User: The target is a DUF4878 domain-containing protein from an unclassified Colwellia, possibly just one domain of it.

Target sequence: MSEKQVATSFFNAIYNEKDIDKAIALSSADFKKEIEKYHTASNVARRLFNMSFDSVSLHTSAKKKQILDNYNIQVTMMIQFTGKRDGNSYKDYKKILLIKNKDQWLVDKLVED

Starting nanobody, numbered sequentially: EVQLVESGGGLVQAGDSLRLSCTASGRTSSILAVAWFRQAPGKEREFVSVIVWASNRTDYADSVRGRFSISADSAKNTVYLQMNSLKPEDTAVYYCAVALPRPRVDIDVEKSYAHWGQGTQVTVSS

The predicted pose of the binder on its target:
């Protein structure tokens, strides 16, 4: 899976599928530990991401791929969320970091602006 | 300084495979990464693939992921680009490029690469 596919599958799992285990499977070991604290996909959405939708469509943009410390490859990207909340349409954004481990992209953390 | 020589380009039919080589000489002990870029007629040069010298970690542009494979033979100071299932859209001049060590190196930005080869033509007919 590409980094774009992993990022969209991760947030689709949280927001549309309500499947926290799928989101965990797409996460690094460190990010898995953070997600597990919330127990449900709905809690992850409300408490970790501070962003709630009934359903969303996802668009990735602003990808930046870097080699760090002469060794690792990482990607930061912006995810645009378009969806409804309480009957109104909203757009919202999150910046995330993905790392590549053994040819597999994994969501590693939210990047503060 | 590092000098780069690409080879292995040519004319092939859609669906064929082709393997490009990039051989580095000179101060090769300071190579961070080797990348392939390509430039189709009338288009900007675009990132294709990269390999990190120390770790053998790789990445690919979405347009070639699953069809192209990058590898390195450090004993020969050579990087290969194996191109499978070639399409007419893959027609371009292919360049290898070397990035030198820095704490953060943007993979798909030309300015990240200090040394460039002359390019090798790949033409894929329908």
């Amino acid at each position: 899976m590409s980094e774009k596919q992993v990022a969209t599958s991760f947030f689709n799992a949280i927001y549309n599928e309500k499947d926290i285990d799928k989101a965990i499977a797409l996460s690094s070991a460190d990010f898995k530990k953070e997600i597990e604290k919330y127990h449900t996909a709905s809690n992850v959405a409300r408490r970790l991401f501070n962003m709630s939708f009934d359903s969303v469509s996802l668009h990735t943009s602003a990808k930046k791929k870097q080699i760090l410390d002469n060794y690792n490859i990482q990607v930061t990207m912006m995810i645009q969320f378009t969806g409804k909340r309480d009957g109104n349409s909203y757009k919202d954004y999150k910046k995330i970091l993905l790392i590549k481990n053994k040819d597999q992209w994994l969501v590693d953390k939210l990047v503060e602006d | 300084e590092v000098q780069l020589v690409e080879s292995g380009g040519g004319l092939v039919q859609a669906g064929d495979s082709l393997r490009l080589s990039c051989t580095a000489s000179g101060r090769t002990s300071s190579i961070l990464a080797v990348a392939w870029f390509r430039q189709a007629p009338g288009k900007e040069r675009e990132f294709v693939s990269v390999i990190v010298w120390a770790s053998n970690r790789t990445d690919y542009a979405d347009s070639v992921r699953g069809r192209f494979s990058i590898s390195a033979d450090s004993a020969k100071n050579t990087v290969y680009l194996q191109m499978n299932s070639l399409k007419p859209e893959d027609t371009a001049v292919y360049y290898c490029a070397v990035a030198l060590p820095r704490p953060r190196v943007d993979i798909d930005v030309e300015k990240s690469y200090a040394h460039w080869g002359q390019g090798t033509q790949v033409t894929v007919s329908s």

Model: All structures and binding effects here come from computed models of the complex, not from measurements.

User: The binder's Val52 touches target Ile67, Tyr71 and Ile73, its Ser55 hydrogen-bonds to Tyr71's backbone, and its Arg104 rests on Leu68. Could V52N+S55M+R104V cost it some grip?

Model: Yes, the predicted grip loosens, and no reliable pose emerges. Polar asparagine may suit that hydrophobic patch poorly, but any of the three mutations could be responsible.

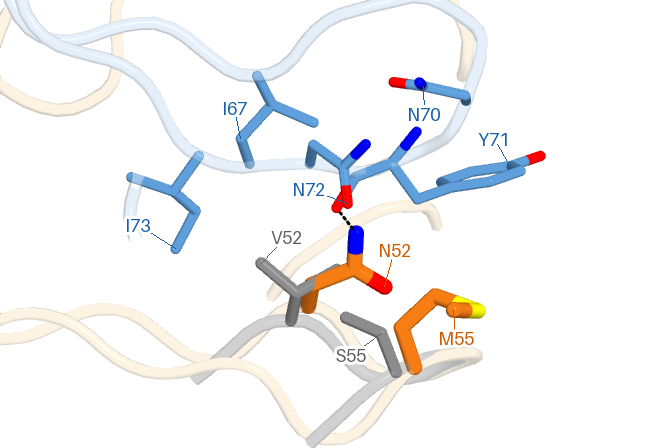
V52N and S55M near target Ile67, Tyr71 and Ile73, with old side chains gray, new ones orange and target residues blue. These views use one predicted model apiece and draw its polar contacts as dashes; the text goes by what most predictions agree on, which may be fewer bonds.

User: In CDR3, Pro103 and Ile107 make backbone hydrogen bonds with target Asp69 and Lys65, and Asp106 bonds to Gln66. Ile107 also packs against target residues 65–67 and Ile73. Would P103M+D106Q+I107G be a gain or a loss?

Model: A large predicted loss, with the docking uncertain. Glycine removes a well-packed side chain and makes the backbone more flexible, a plausible cause.

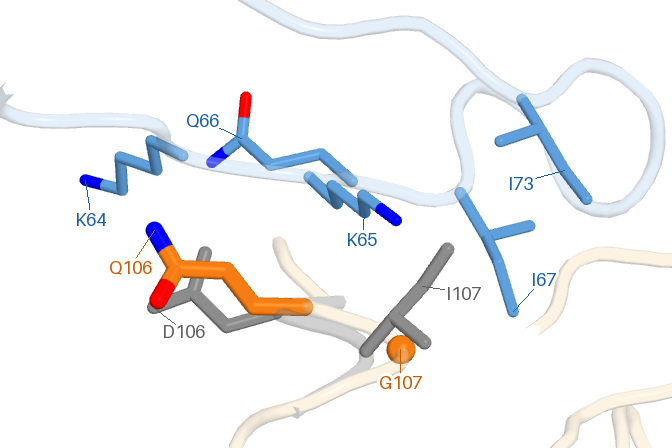
I107G and D106Q overlaid on the parent's pose, beside target Lys65, Gln66 and Ile67.

User: Binder Arg102 grazes target Asn70, next to the Pro103 and Arg104 contacts. How does R102Y+P103Y+R104L affect the favourability of binding?

Model: It is predicted to be about the same, so the parent stays. Neither tyrosine finds a steady contact, while Leu104 meets target Gln66. Binder Asp59 gains a salt bridge to Lys100, and Ile107 leaves Ile73. These three side chains seem replaceable.

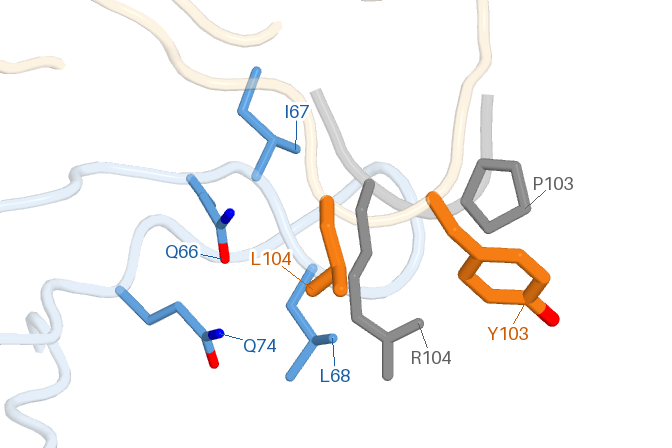
R104L and P103Y near target Gln66 and Leu68.

User: Could R104Y alone, replacing the arginine on target Leu68, weaken the hold?

Model: No, the modelled hold stays much as before. Tyrosine lies against target Gln66 and Leu68, so the positive charge appears unnecessary.

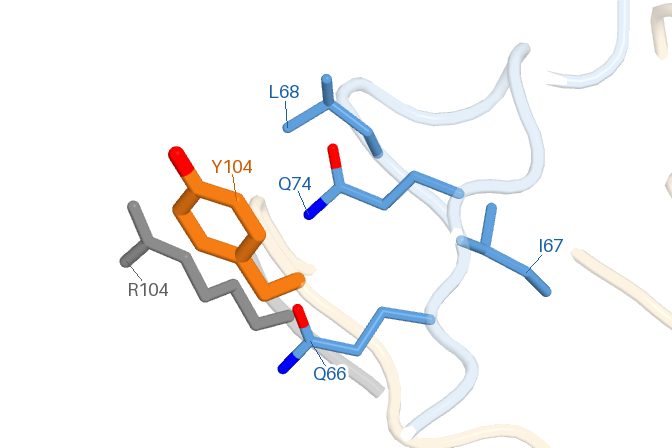
R104Y beside target Gln66 and Leu68.

User: Binder Ala54 brushes target Asn70 and Tyr71, Pro101 brushes Asn70, and Ile107 packs on Ile67 and its neighbours. Is A54Y+P101H+I107Q a gain or a loss?

Model: A large computed loss, without a trustworthy pose. Both variants lacking Ile107 fare badly, suggesting a need for hydrophobic bulk there, though neither isolates it.

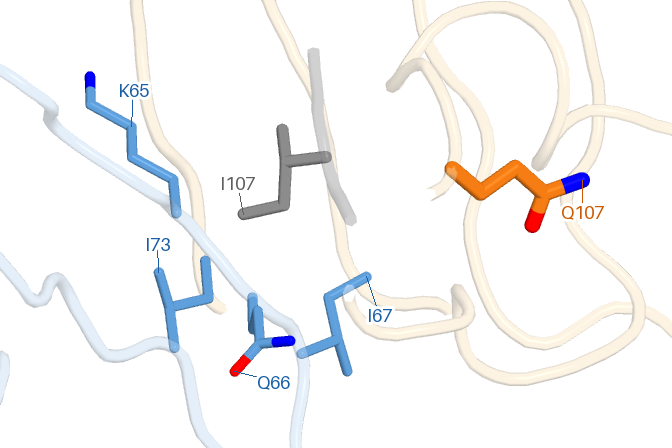
I107Q overlaid on the parent's pose, near target Ile67 and Ile73.

User: What does S55G+P103Y+R104N do to favourability, given those residues' respective contacts with target Tyr71, Asp69 and Leu68?

Model: It goes down in the prediction, and the binder's placement is unclear. Tyr103 was tolerated earlier, so suspicion falls on losing the Ser55 hydroxyl or putting a short polar residue at 104.

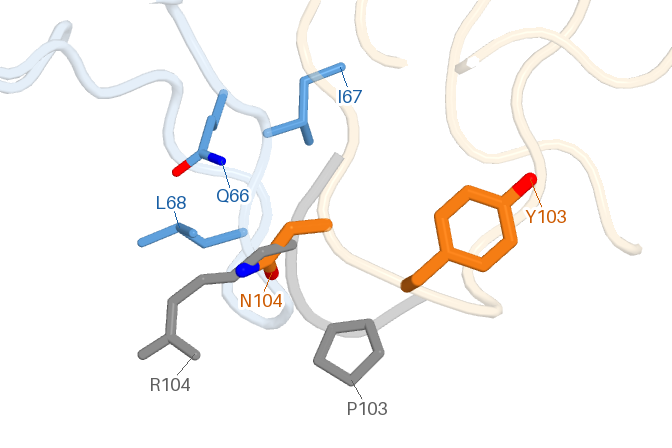
R104N and P103Y near target Gln66, Ile67 and Leu68.

User: Pro103 bonds to target Asp69 through its backbone. Could P103K loosen the grip?

Model: No, the predicted grip is about the same. Lysine keeps that bond, which needs no particular side chain, and forms no salt bridge with Asp69.

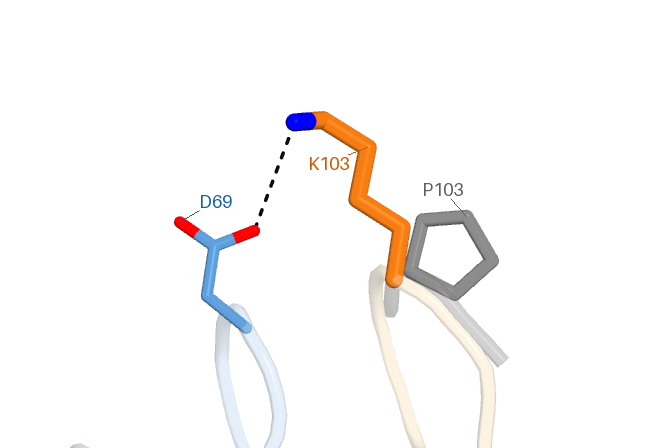
P103K beside target Asp69.

User: In CDR1, Leu32 sits against target Ile67 and Asn70. Would L32F+P103L+R104K, which also alters the residues at target Asp69 and Leu68, help or hurt?

Model: It is predicted to hurt, leaving no dependable pose. Since binder positions 103 and 104 have accepted other residues, crowding by Phe32 is a reasonable guess.

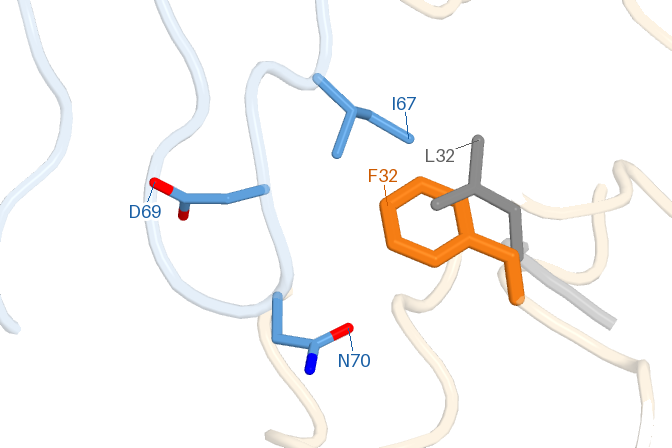
L32F near target Ile67 and Asn70.

User: Binder Asn56 has no steady contact, Thr58's backbone bonds to target Lys100, and Asp106 bonds to Gln66. How does favourability respond to N56G+T58K+D106Y?

Model: It goes up in the model, and this becomes the parent. Tyr106 packs on target Lys64 and Gln66, Lys58 keeps the backbone bond, and Gly56 makes no steady contact. Binder Asp59 gains a salt bridge to Lys100, while the Pro103 bond and Arg104's packing on Leu68 drop out. A ring lying along two long side chains may help, but the credit cannot be divided.

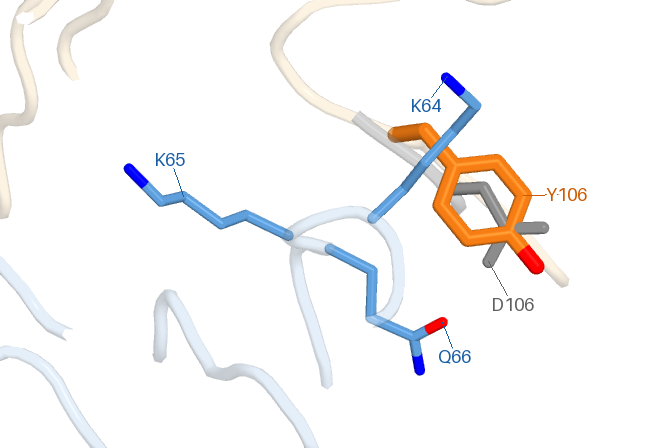
D106Y beside target Lys64 and Gln66.

User: Binder Pro101 only skims target Asn70. Could P101L cost some grip?

Model: Yes, the computed grip loosens. Leucine just reaches target Tyr71, and nearby contacts shuffle, with binder Leu32 leaving Asn70 and Ser55 no longer packing on Tyr71. Proline's rigidity probably helps shape CDR3.

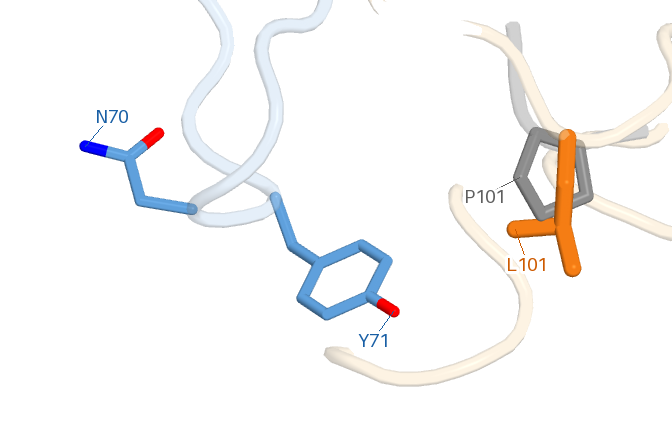
P101L near target Asn70 and Tyr71.

User: Binder Ser55 bonds to target Tyr71, and Val105 pairs its backbone with Ile67. Is S55N+V105R a gain or a loss?

Model: A large predicted loss, with no convincing pose. Valine favours an extended backbone and suits a hydrophobic neighbour better than arginine does, although Asn55 may also interfere.

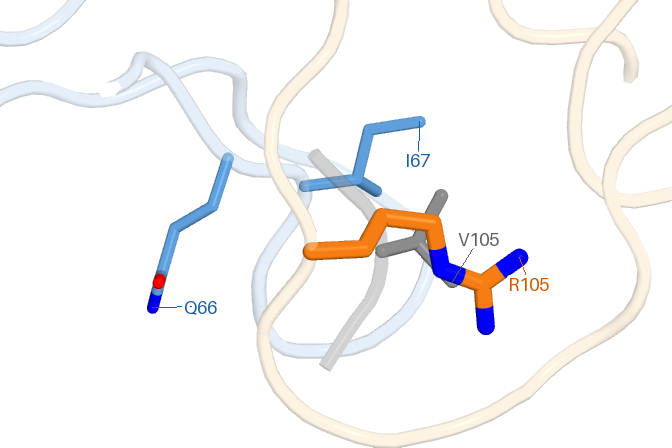
V105R overlaid on the parent's pose, beside target Gln66 and Ile67.

User: Binder Leu32 touches target Ile67 and Asn70, Asp59 forms salt bridges with Lys65 and Lys100, and Tyr106 covers Lys64 and Gln66. How does L32F+D59G+Y106H affect favourability?

Model: It falls sharply in the prediction, and the pose is unresolved. Glycine cannot form those salt bridges, but Phe32 and the smaller ring at 106 are suspects too.

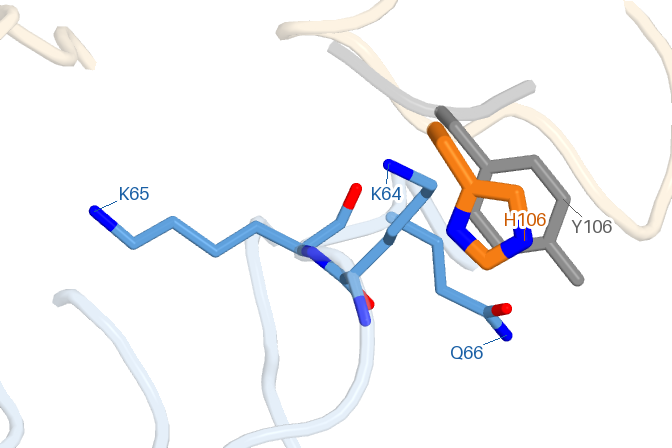
Y106H overlaid on the parent's pose, near target Lys64 and Gln66.

User: Lys58 holds target Lys100 through its backbone. Could reverting it with K58T weaken that grip?

Model: No, predicted binding hardly changes, and the parent keeps Lys58. Threonine retains the bond and adds one to target Asp103. The earlier gain therefore probably came from Gly56, Tyr106 or both.

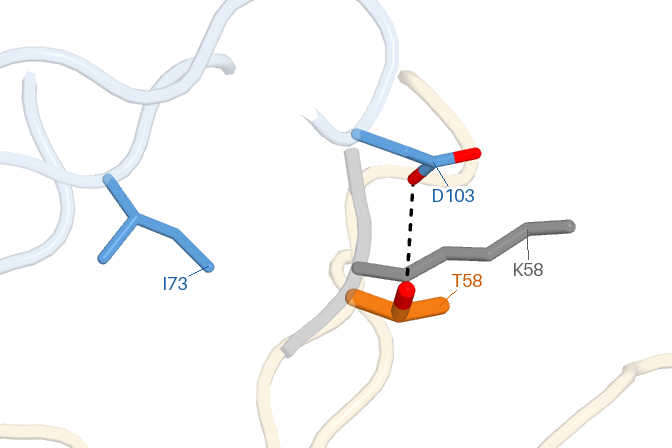
K58T near target Ile73 and Asp103.

User: In CDR2, Arg57 packs on target Tyr71, Ile73 and Asn101, and hydrogen-bonds to Asn72 and the Lys100 backbone. Would R57S be a gain or a loss?

Model: A predicted gain, making this the parent. Serine touches target Asn72 and bonds to the backbones of Ile73 and Lys100. Binder Ser55 and Lys58 gain backbone hydrogen bonds with target Lys102, and Lys58 meets Asp103. The smaller side chain seems to let CDR2 settle closer.

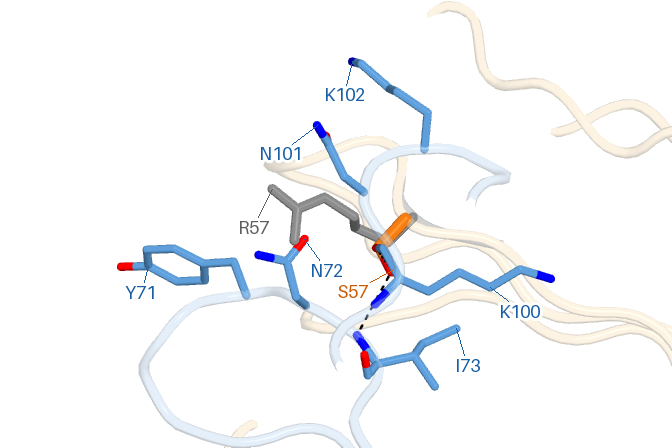
R57S among target Asn72, Ile73, Lys100 and Lys102.

User: Binder Ala33 grazes target Ile67, while Ser55 engages Tyr71 and Lys102. What happens to favourability with A33V+S55G?

Model: It goes down in the model. Val33 packs on target Ile67, but binder Val52 loses that contact. Gly55 lacks serine's hydrogen bonds, and Ser57 lets go of Asn72 and the Ile73 backbone. Either mutation could be unsettling CDR2.

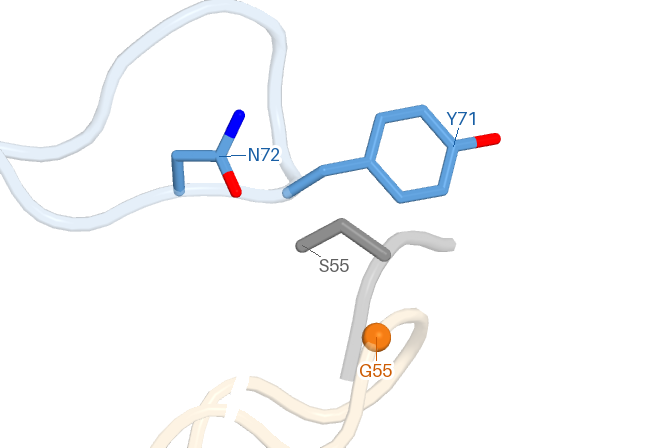
S55G beside target Tyr71 and Asn72.

User: Binder Gly56 brushes target Lys102, and Tyr106 lies on Lys64 and Gln66. Could G56S+Y106F cost some grip?

Model: Yes, the expected grip loosens. Phe106 keeps both contacts and Ser56 has no steady one, but binder Ser55 and Ser57 lose their bonds to target Lys102 and Ile73. That hints at a turn needing glycine, without excluding a role for tyrosine's hydroxyl.

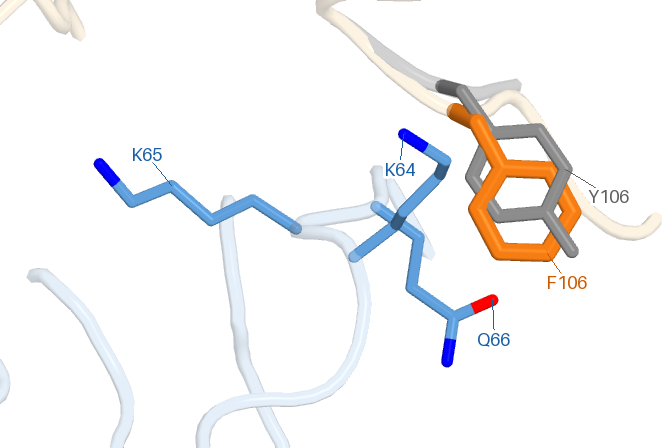
Y106F beside target Lys64 and Gln66.

User: Binder Leu32 and, faintly, Ala33 touch target Ile67, while Asp108 forms a salt bridge with Lys64. Is L32I+A33R+D108L a gain or a loss?

Model: A large computed loss, with no credible pose. Arginine may not fit beside target Ile67, and Leu108 gives up the charge pairing, but their effects cannot be separated from Ile32's.

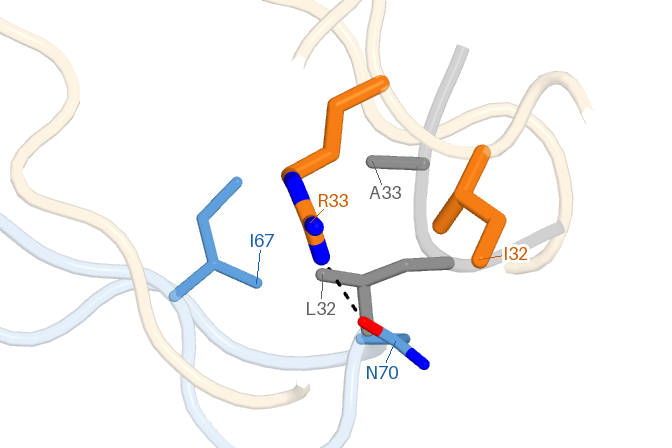
L32I and A33R overlaid on nothing but their site, near target Ile67 and Asn70.

User: Binder Val34 has no steady target contact, and Val50 just reaches Ile73. How does V34T+V50I affect favourability?

Model: It is predicted to rise, and this becomes the parent. Ile50 lightly touches target Ile67 and Ile73, while Thr34 stays out of contact. Binder Asp59 now packs on Lys65 and Trp105, though it also nears the like-charged Glu3. Isoleucine may fill a small gap, but these contacts explain little.

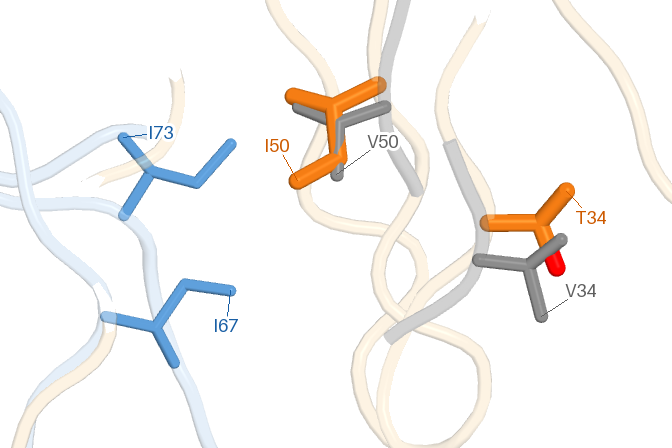
V50I and V34T, with target Ile67 and Ile73.

User: Binder Val52 packs on target Ile67 and Ile73, Asp59 pairs with Lys65 and Lys100, and Asp108 with Lys64. Could V52L+D59K+D108G loosen the grip?

Model: Yes, the predicted grip loosens greatly, and no pose is reliable. Both acids are gone, and Lys59 would face the target's lysines, so repulsion is plausible. Leu52 may also fit poorly.

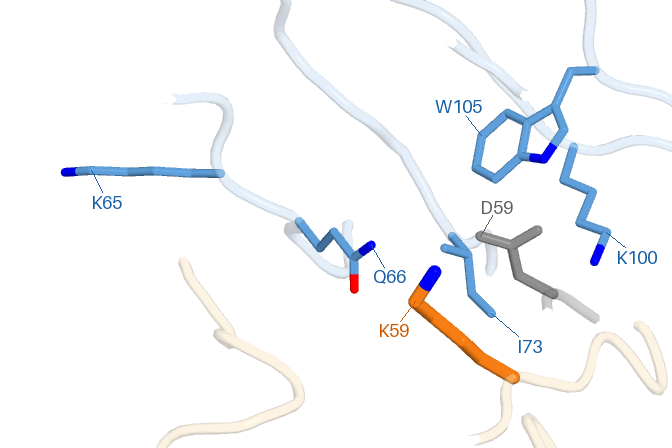
D59K near target Lys65, Lys100 and Trp105.

User: Which design comes out best, and what does this target want?

Model: The best carries V34T+V50I+N56G+R57S+T58K+D106Y. It is predicted to bind far better than the start, with moderate confidence in the interface.

Final sequence: EVQLVESGGGLVQAGDSLRLSCTASGRTSSILATAWFRQAPGKEREFVSIIVWASGSKDYADSVRGRFSISADSAKNTVYLQMNSLKPEDTAVYYCAVALPRPRVYIDVEKSYAHWGQGTQVTVSS

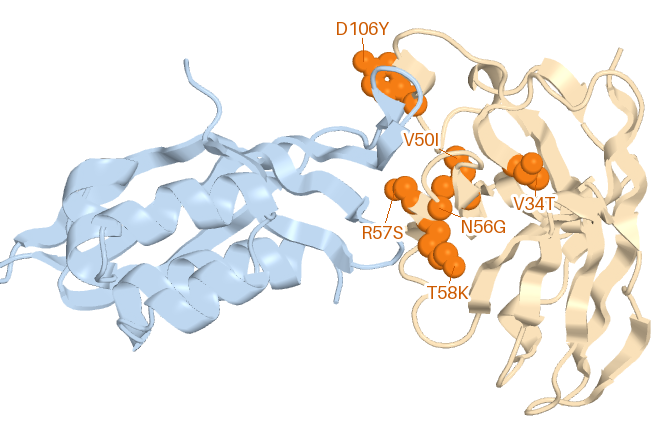
The final complex, with the target pale blue, the binder pale orange and the changed side chains as orange spheres.

The predictions favor a CDR3 that pairs backbone to backbone with target Lys65 and Ile67, using the branched hydrophobic residues Ile107 and Val105, with Tyr106 across target Lys64 and Gln66. Binder Leu32, Val52 and, more lightly, Ile50 supply moderately sized hydrophobic side chains around target Ile67 and Ile73.

In CDR2 they favor small residues, Ser55, Gly56 and Ser57, which let the loop hydrogen-bond to target Tyr71, Ile73, Lys100 and Lys102. Acids at binder positions 59 and 108 complement target Lys65, Lys100 and Lys64. Binder positions 58 and 102–104 allow some variety.

The models disfavor replacing binder Pro101 with leucine. On weaker evidence from combined mutations, they also argue against enlarging Leu32 or Ala33, replacing Ser55, removing either acid, or putting polar residues at 52, 105 or 107.